User: What chemical problem does this site pose? The protein is a helix-turn-helix domain-containing protein from Nocardia, possibly just one domain of it.

Target: MTTNWDAEVARRVGQAVRHLREAEQPKLSAAKLAQRTADSGYALTKAQISDLELGRKKTVTVPELLVLASALNVWPAWLLFPDLPDGKVEALPGHHVRSIDAADWLSGLHWLSPAWTHPGPDGEEPDVPETFDLLTASRMLRDLDSELRSLRVKAIVEIRRNPDGSDEIERRYRENADELTARRDDLAAAIRQHGGVVGEVRAELPTVPRTRRSDA

Starting binder: SSEEAEEFAEDALDWLEDFKEDPDKDEDDADDLIFDMLEVIKLVADRMDGDSFGDVSAFRFSISSMSPEDALDALEDFFEDMLDELRED

Backbone model:
Amino acid sequence: MTTNWDAEVARRVGQAVRHLREAEQPKLSAAKLAQRTADSGYALTKAQISDLELGRKKTVTVPELLVLASALNVWPAWLLFPDLPDGKVEALPGHHVRSIDAADWLSGLHWLSPAWTHPGPDGEEPDVPETFDLLTASRMLRDLDSELRSLRVKAIVEIRRNPDGSDEIERRYRENADELTARRDDLAAAIRQHGGVVGEVRAELPTVPRTRRSDA
Amino acid sequence: SSEEAEEFAEDALDWLEDFKEDPDKDEDDADDLIFDMLEVIKLVADRMDGDSFGDVSAFRFSISSMSPEDALDALEDFFEDMLDELRED
Repeated sequence: MTTNWDAEVARRVGQAVRHLREAEQPKLSAAKLAQRTADSGYALTKAQISDLELGRKKTVTVPELLVLASALNVWPAWLLFPDLPDGKVEALPGHHVRSIDAADWLSGLHWLSPAWTHPGPDGEEPDVPETFDLLTASRMLRDLDSELRSLRVKAIVEIRRNPDGSDEIERRYRENADELTARRDDLAAAIRQHGGVVGEVRAELPTVPRTRRSDA
Repeated sequence: SSEEAEEFAEDALDWLEDFKEDPDKDEDDADDLIFDMLEVIKLVADRMDGDSFGDVSAFRFSISSMSPEDALDALEDFFEDMLDELRED
């Protein structure tokens, strides 16, 4: 069976591009869209954009997708799966899902299906791969770091307001933060072990040096 | 609560004023304070009613293109406006 799934992806992207540029106020011409891609550093010509919009291209490249999304001020997933949320799309050959489910898969929020993603070894039923999910772990780290930043800033502000109570505020901060810090460190180590890049986060209270306290 | 939001906004302004008067501060200190002040905005916004979340997002975007000195000035203005809004009773 001959499949044209890649051409359908390109046609769908082309239709989304045309729809979004014509929905701007004032309407954005293909020529002006081409200028925006040039301004982003990866120029598409008016002819290339028109060919994509008319369904004449059999593929769309990742650089083309990215620069068009940027030039239109939309997410790349929006161009790939434009019938959001519930319009059905063939996200992979033979796999029809809602557009929101395809977008979530693309962004690492959900697998489409273990049974459709990878065949199992030795011809057995497909297994979910046992790989470290670096993207999910990175999001978990981001969320831990956000919670730690909030705890730290709240403690700093409270100490500044009531310096006489600083020992109690610092103790409460440490109690709340130590568990999150331990979880953060474990997750960061796992991320680094699997090739991730983890930056530093400030855990110490800058007011612990007591820059405003009297020594009297 | 609205009282907590007012207190956090007042604390932010006090912190910004102390920073401006600190003779030992450097450029990294300013960047650190900007990050901390953005977190204080979240503390204030979480305790306010209305559409402050949308305004906070637009503000975060606007200061990302500013120099540290300009960003700190914008933060001061932002907290002053928040205090004026909170004290409107």

Advisor: The site is a mostly helical surface crowded with positive charge, yet with exposed hydrocarbon in its middle. The target's R149, R152, K154, R160 and R161, with R202 and R212, surround V153, I156 and V157. Two binder helices must accommodate both kinds of chemistry. Binder residues run to 89, so higher numbers belong to the target. All structures and outcomes here are computed, not measured.

User: What does E39M do in the first trial?

Advisor: It is predicted to improve binding and becomes the current lead. On helix 2, methionine lies against R149, S150 and V153, as glutamate did. The glutamate had no salt bridge, so an uncharged chain probably suits this partly nonpolar spot better. Nearby, D36 trades R202 for R149.

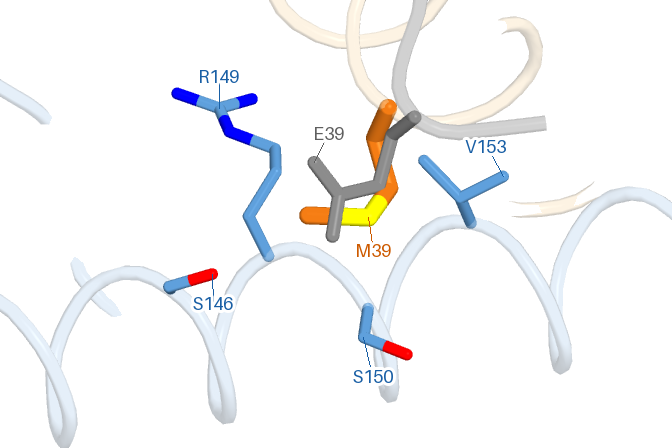
E39M beside S146, R149, S150 and V153, with the old side chain gray, the new one orange and target residues blue. Here and below, any dashes link polar atoms that lie close in one sampled model; some don't hold up in repeat predictions, and the text doesn't count them.

User: And D14Y with D36W?

Advisor: Predicted affinity falls sharply. In the current lead, D14 on helix 1 holds R160 through a salt bridge and a backbone hydrogen bond, while D36 on helix 2 pairs with R149 and R152. The variant has no reliable pose, so its contacts are unknown.

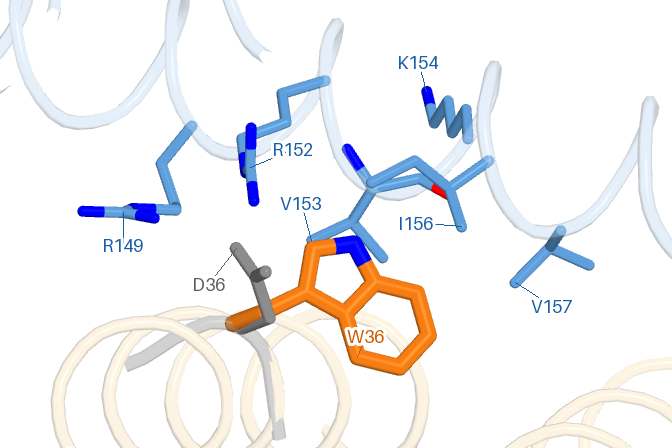
D36W laid onto the earlier pose, with R149, R152, V153, K154, I156 and V157.

User: What about F35E?

Advisor: This scores above the current lead and replaces it. The phenylalanine on helix 2 only grazed R149, whereas glutamate rests against it. No salt bridge appears, but an acid plausibly suits these positive surroundings.

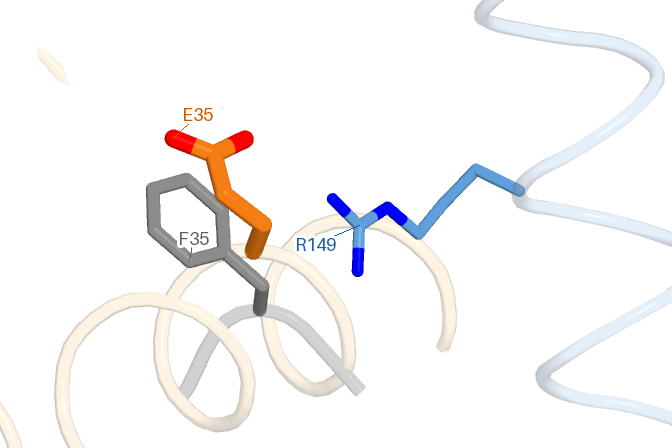
F35E next to the target's R149.

User: How does G54M fare?

Advisor: Predicted binding is essentially unchanged, so glycine stays. Neither residue keeps contact with the target from this loop.

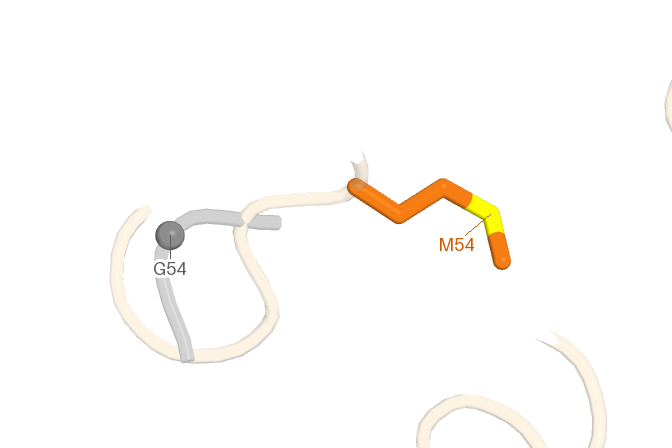
G54M, with the old binder laid onto the new pose and no target residue near enough to draw.

User: Suppose D36S and M39Y come together?

Advisor: The pair is predicted to weaken binding and is dropped. Serine gives up the salt bridges to R149 and R152, though the binder's D32 takes them over. Tyrosine keeps R149 and V153 but loses methionine's contact with S146 and S150. Either change could be responsible.

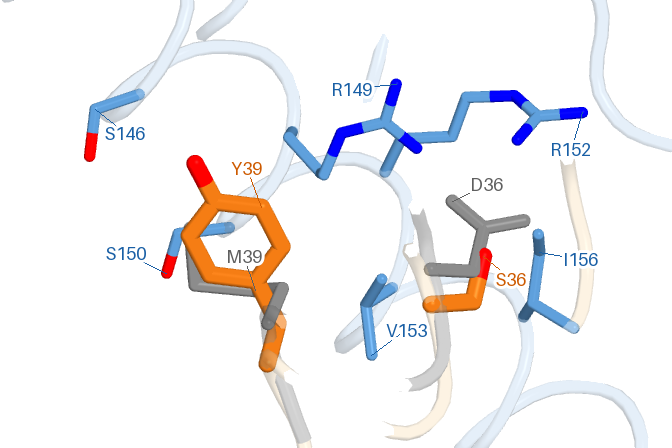
M39Y and D36S among S146, R149, S150, R152, V153 and I156.

User: What happens with E10N?

Advisor: It scores level with the current lead and is not kept. This helix 1 position has no lasting target contact with either side chain.

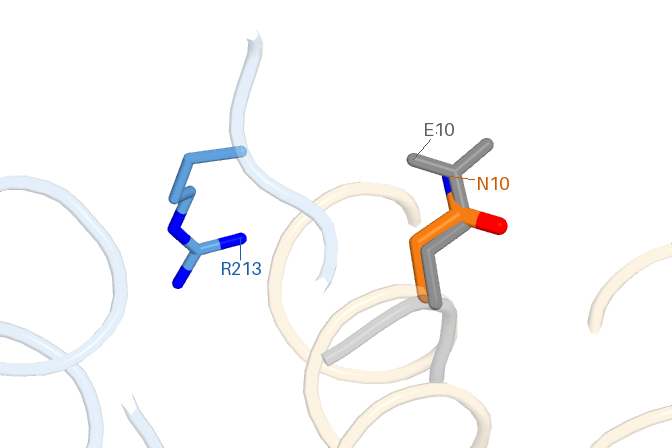
E10N with the target's R213.

User: And D14Q plus D36Q?

Advisor: This variant is predicted to bind far worse. Q14 merely brushes R160 and R212, and Q36 does the same at R152, V153 and I156. Both helices lose salt bridges at once, a likely cause, though the two changes cannot be separated.

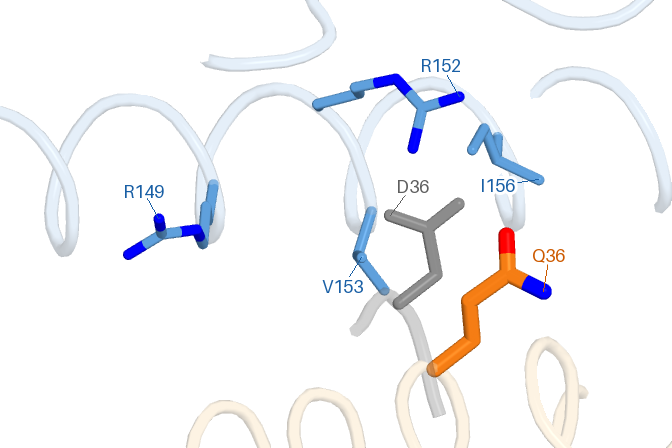
D36Q near R149, R152, V153 and I156.

User: What does reversing a charge with E7R do?

Advisor: Predicted affinity holds steady, and the current lead stands. Glutamate on helix 1 scarcely reached R161 in that design, while arginine lies against it. The added contact may offset the repulsion between like charges.

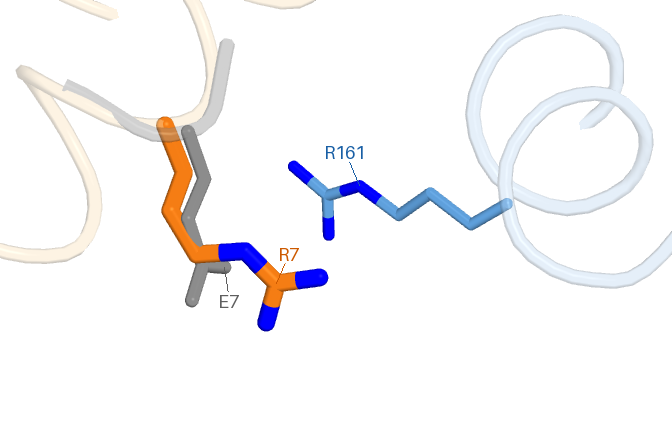
E7R beside the target's R161.

User: How about D32E with L43F?

Advisor: Together they score about the same, and neither is carried forward. On helix 2, E32 swaps aspartate's salt bridge to R202 for bridges to R149 and R152. F43 adds S150 to leucine's contacts with V153 and K154. Elsewhere, E17 gains a bridge to R212 and D14 loses its bridge to R160, so gains and losses may cancel.

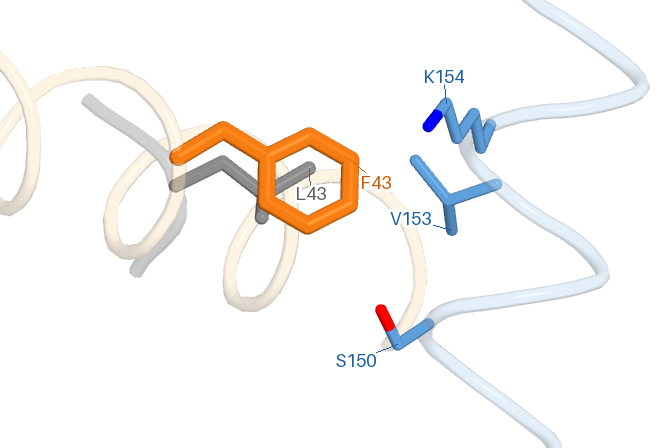
L43F with S150, V153 and K154.

User: What comes of F8Y and V40N?

Advisor: They are predicted to impair binding and are set aside. Tyrosine on helix 1 sits on V157 as phenylalanine did, and asparagine on helix 2 presses on V153, which valine hardly reached. No packing is lost, but placing polar groups against valines may be costly.

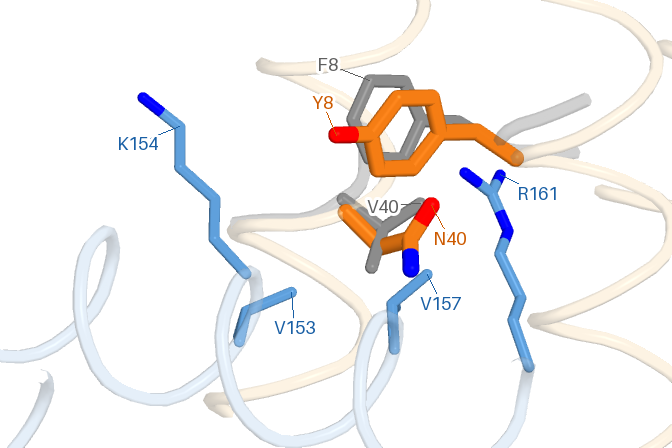
F8Y and V40N with V153, K154, V157 and R161.

User: And D11F together with D14N?

Advisor: The variant scores far below the current lead. On helix 1, F11 covers I156, V157 and R160 but gives up aspartate's salt bridges to R161 and R213. N14 is left skimming R160 and R212. The extra nonpolar contact apparently cannot repay the lost charge pairing.

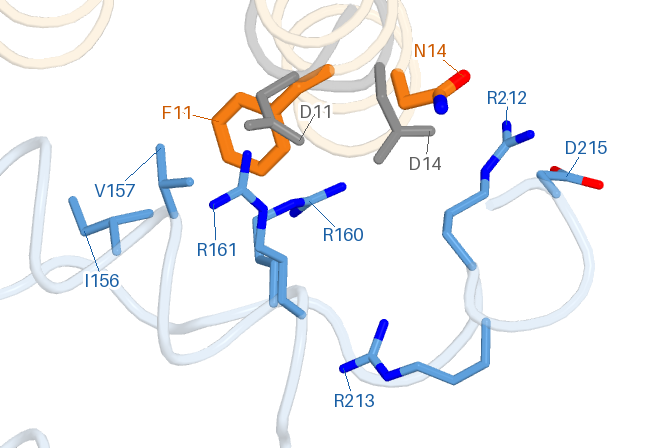
D11F and D14N among I156, V157, R160, R161, R212, R213 and D215.

User: What about W15I with M39Q?

Advisor: Predicted affinity falls, so both are discarded. Tryptophan on helix 1 lay across I156 and R160; isoleucine reaches only R160, and D14 loses its salt bridge there. Glutamine keeps much of methionine's packing and hydrogen-bonds to S146 and S150, yet the pair still comes out behind.

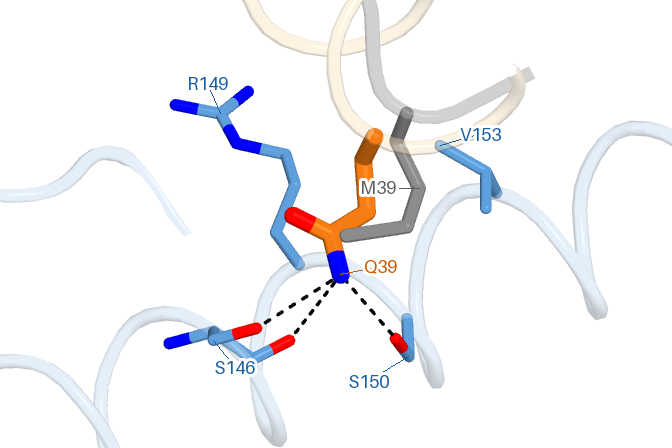
M39Q beside S146, R149, S150 and V153.

User: How does L43V do?

Advisor: It is predicted to weaken binding greatly. The shorter valine still meets K154 but no longer V153, even as D32 gains bridges to R149 and R152. Since the variant with phenylalanine held level, this position probably needs reach, although the contacts hardly explain so large a drop.

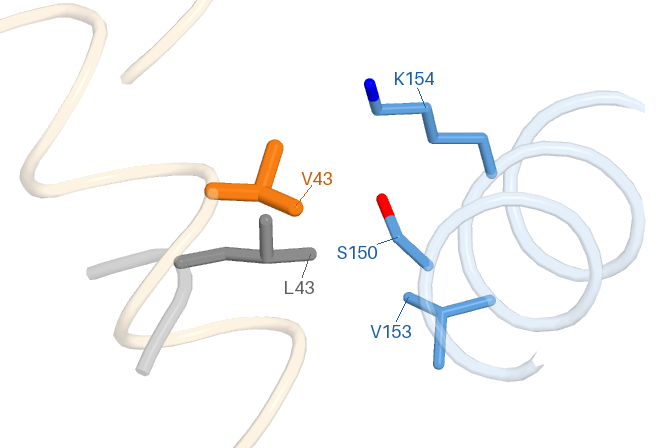
L43V with S150, V153 and K154.

User: What about E7Q and D36N?

Advisor: This pair is predicted to strengthen binding and becomes the current lead. Q7 stays at the fringe of R161. N36 gives up its salt bridges but hydrogen-bonds to R149 and stays against V153, while D32 picks up R149 and R152. That handover also occurred in losing variants, so it cannot be the whole explanation, and neither change can be credited alone.

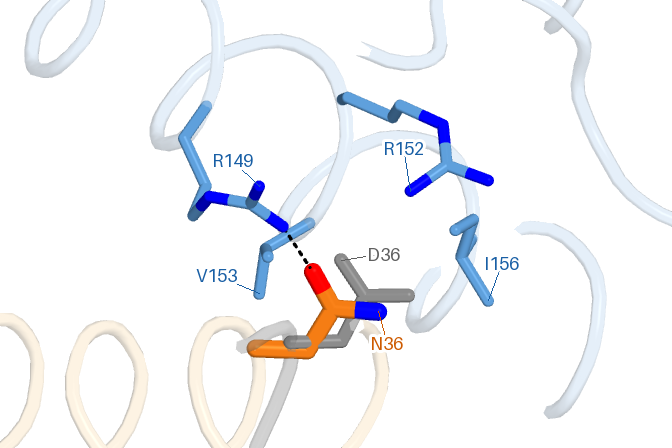
D36N near R149, R152, V153 and I156.

User: And W15Y?

Advisor: It is predicted to bind much worse. Tryptophan spans I156, V157 and R160, and with tyrosine no dependable pose emerges. The broad indole ring probably covers this patch in a way a smaller side chain cannot.

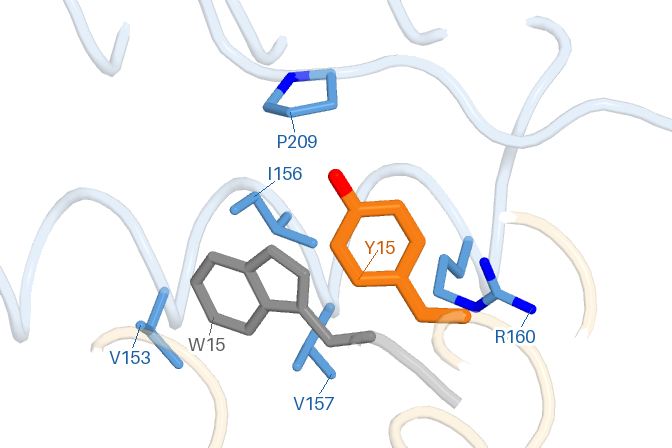
W15Y with V153, I156, V157, R160 and P209.

User: What does D32S do?

Advisor: Predicted affinity drops steeply, and aspartate stays. D32 bridges R149, R152 and R202, whereas serine only grazes R149, and the binder's D29 loses R202 too. With position 36 now neutral, this arginine cluster likely depends on the acid at 32.

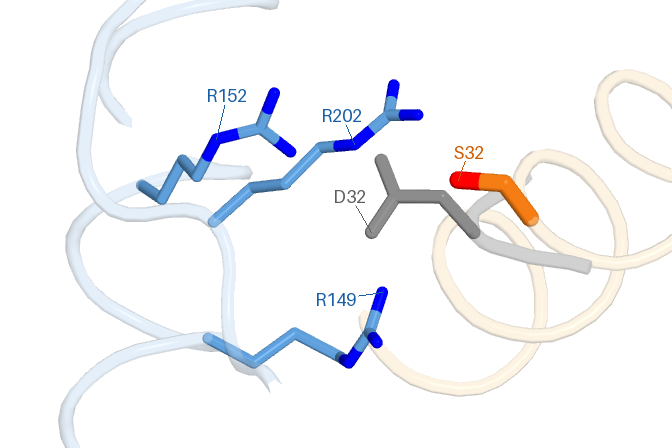
D32S facing R149, R152 and R202.

User: Which design is best overall?

Advisor: The one carrying E39M, F35E, E7Q and D36N. It is predicted to bind far better than the start, with a confidently modelled interface.

Final binder: SSEEAEQFAEDALDWLEDFKEDPDKDEDDADDLIENMLMVIKLVADRMDGDSFGDVSAFRFSISSMSPEDALDALEDFFEDMLDELRED

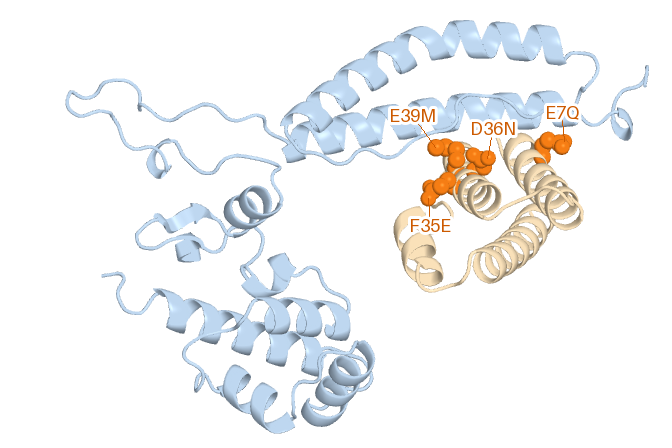
The final complex, target pale blue and binder pale orange, with side chains that differ from the start as orange spheres.

User: So what does this target want from a binder?

Advisor: The predictions favor a nonpolar center bordered by acids. On helix 1, that means tryptophan at 15 across I156, V157 and R160, phenylalanine at 8 on V157, and aspartates at 11, 14 and 18 facing R161, R160 and R212. Every variant replacing D14 scores far lower, though each carries a second change.

On helix 2, they favor an acid at 32 for R149, R152 and R202, glutamate at 35 beside R149, methionine at 39 against S150 and V153, and a long hydrophobic residue at 43 by K154. Asparagine is accepted at 36, so not every position near an arginine needs a charge. Positions 7, 10 and 54 appear tolerant.

The changes to avoid, by these predictions, are shrinking 15 or 43, removing the acid at 32, and stripping acids from 11 and 14. Extra packing or hydrogen bonds alone do not guarantee better predicted binding.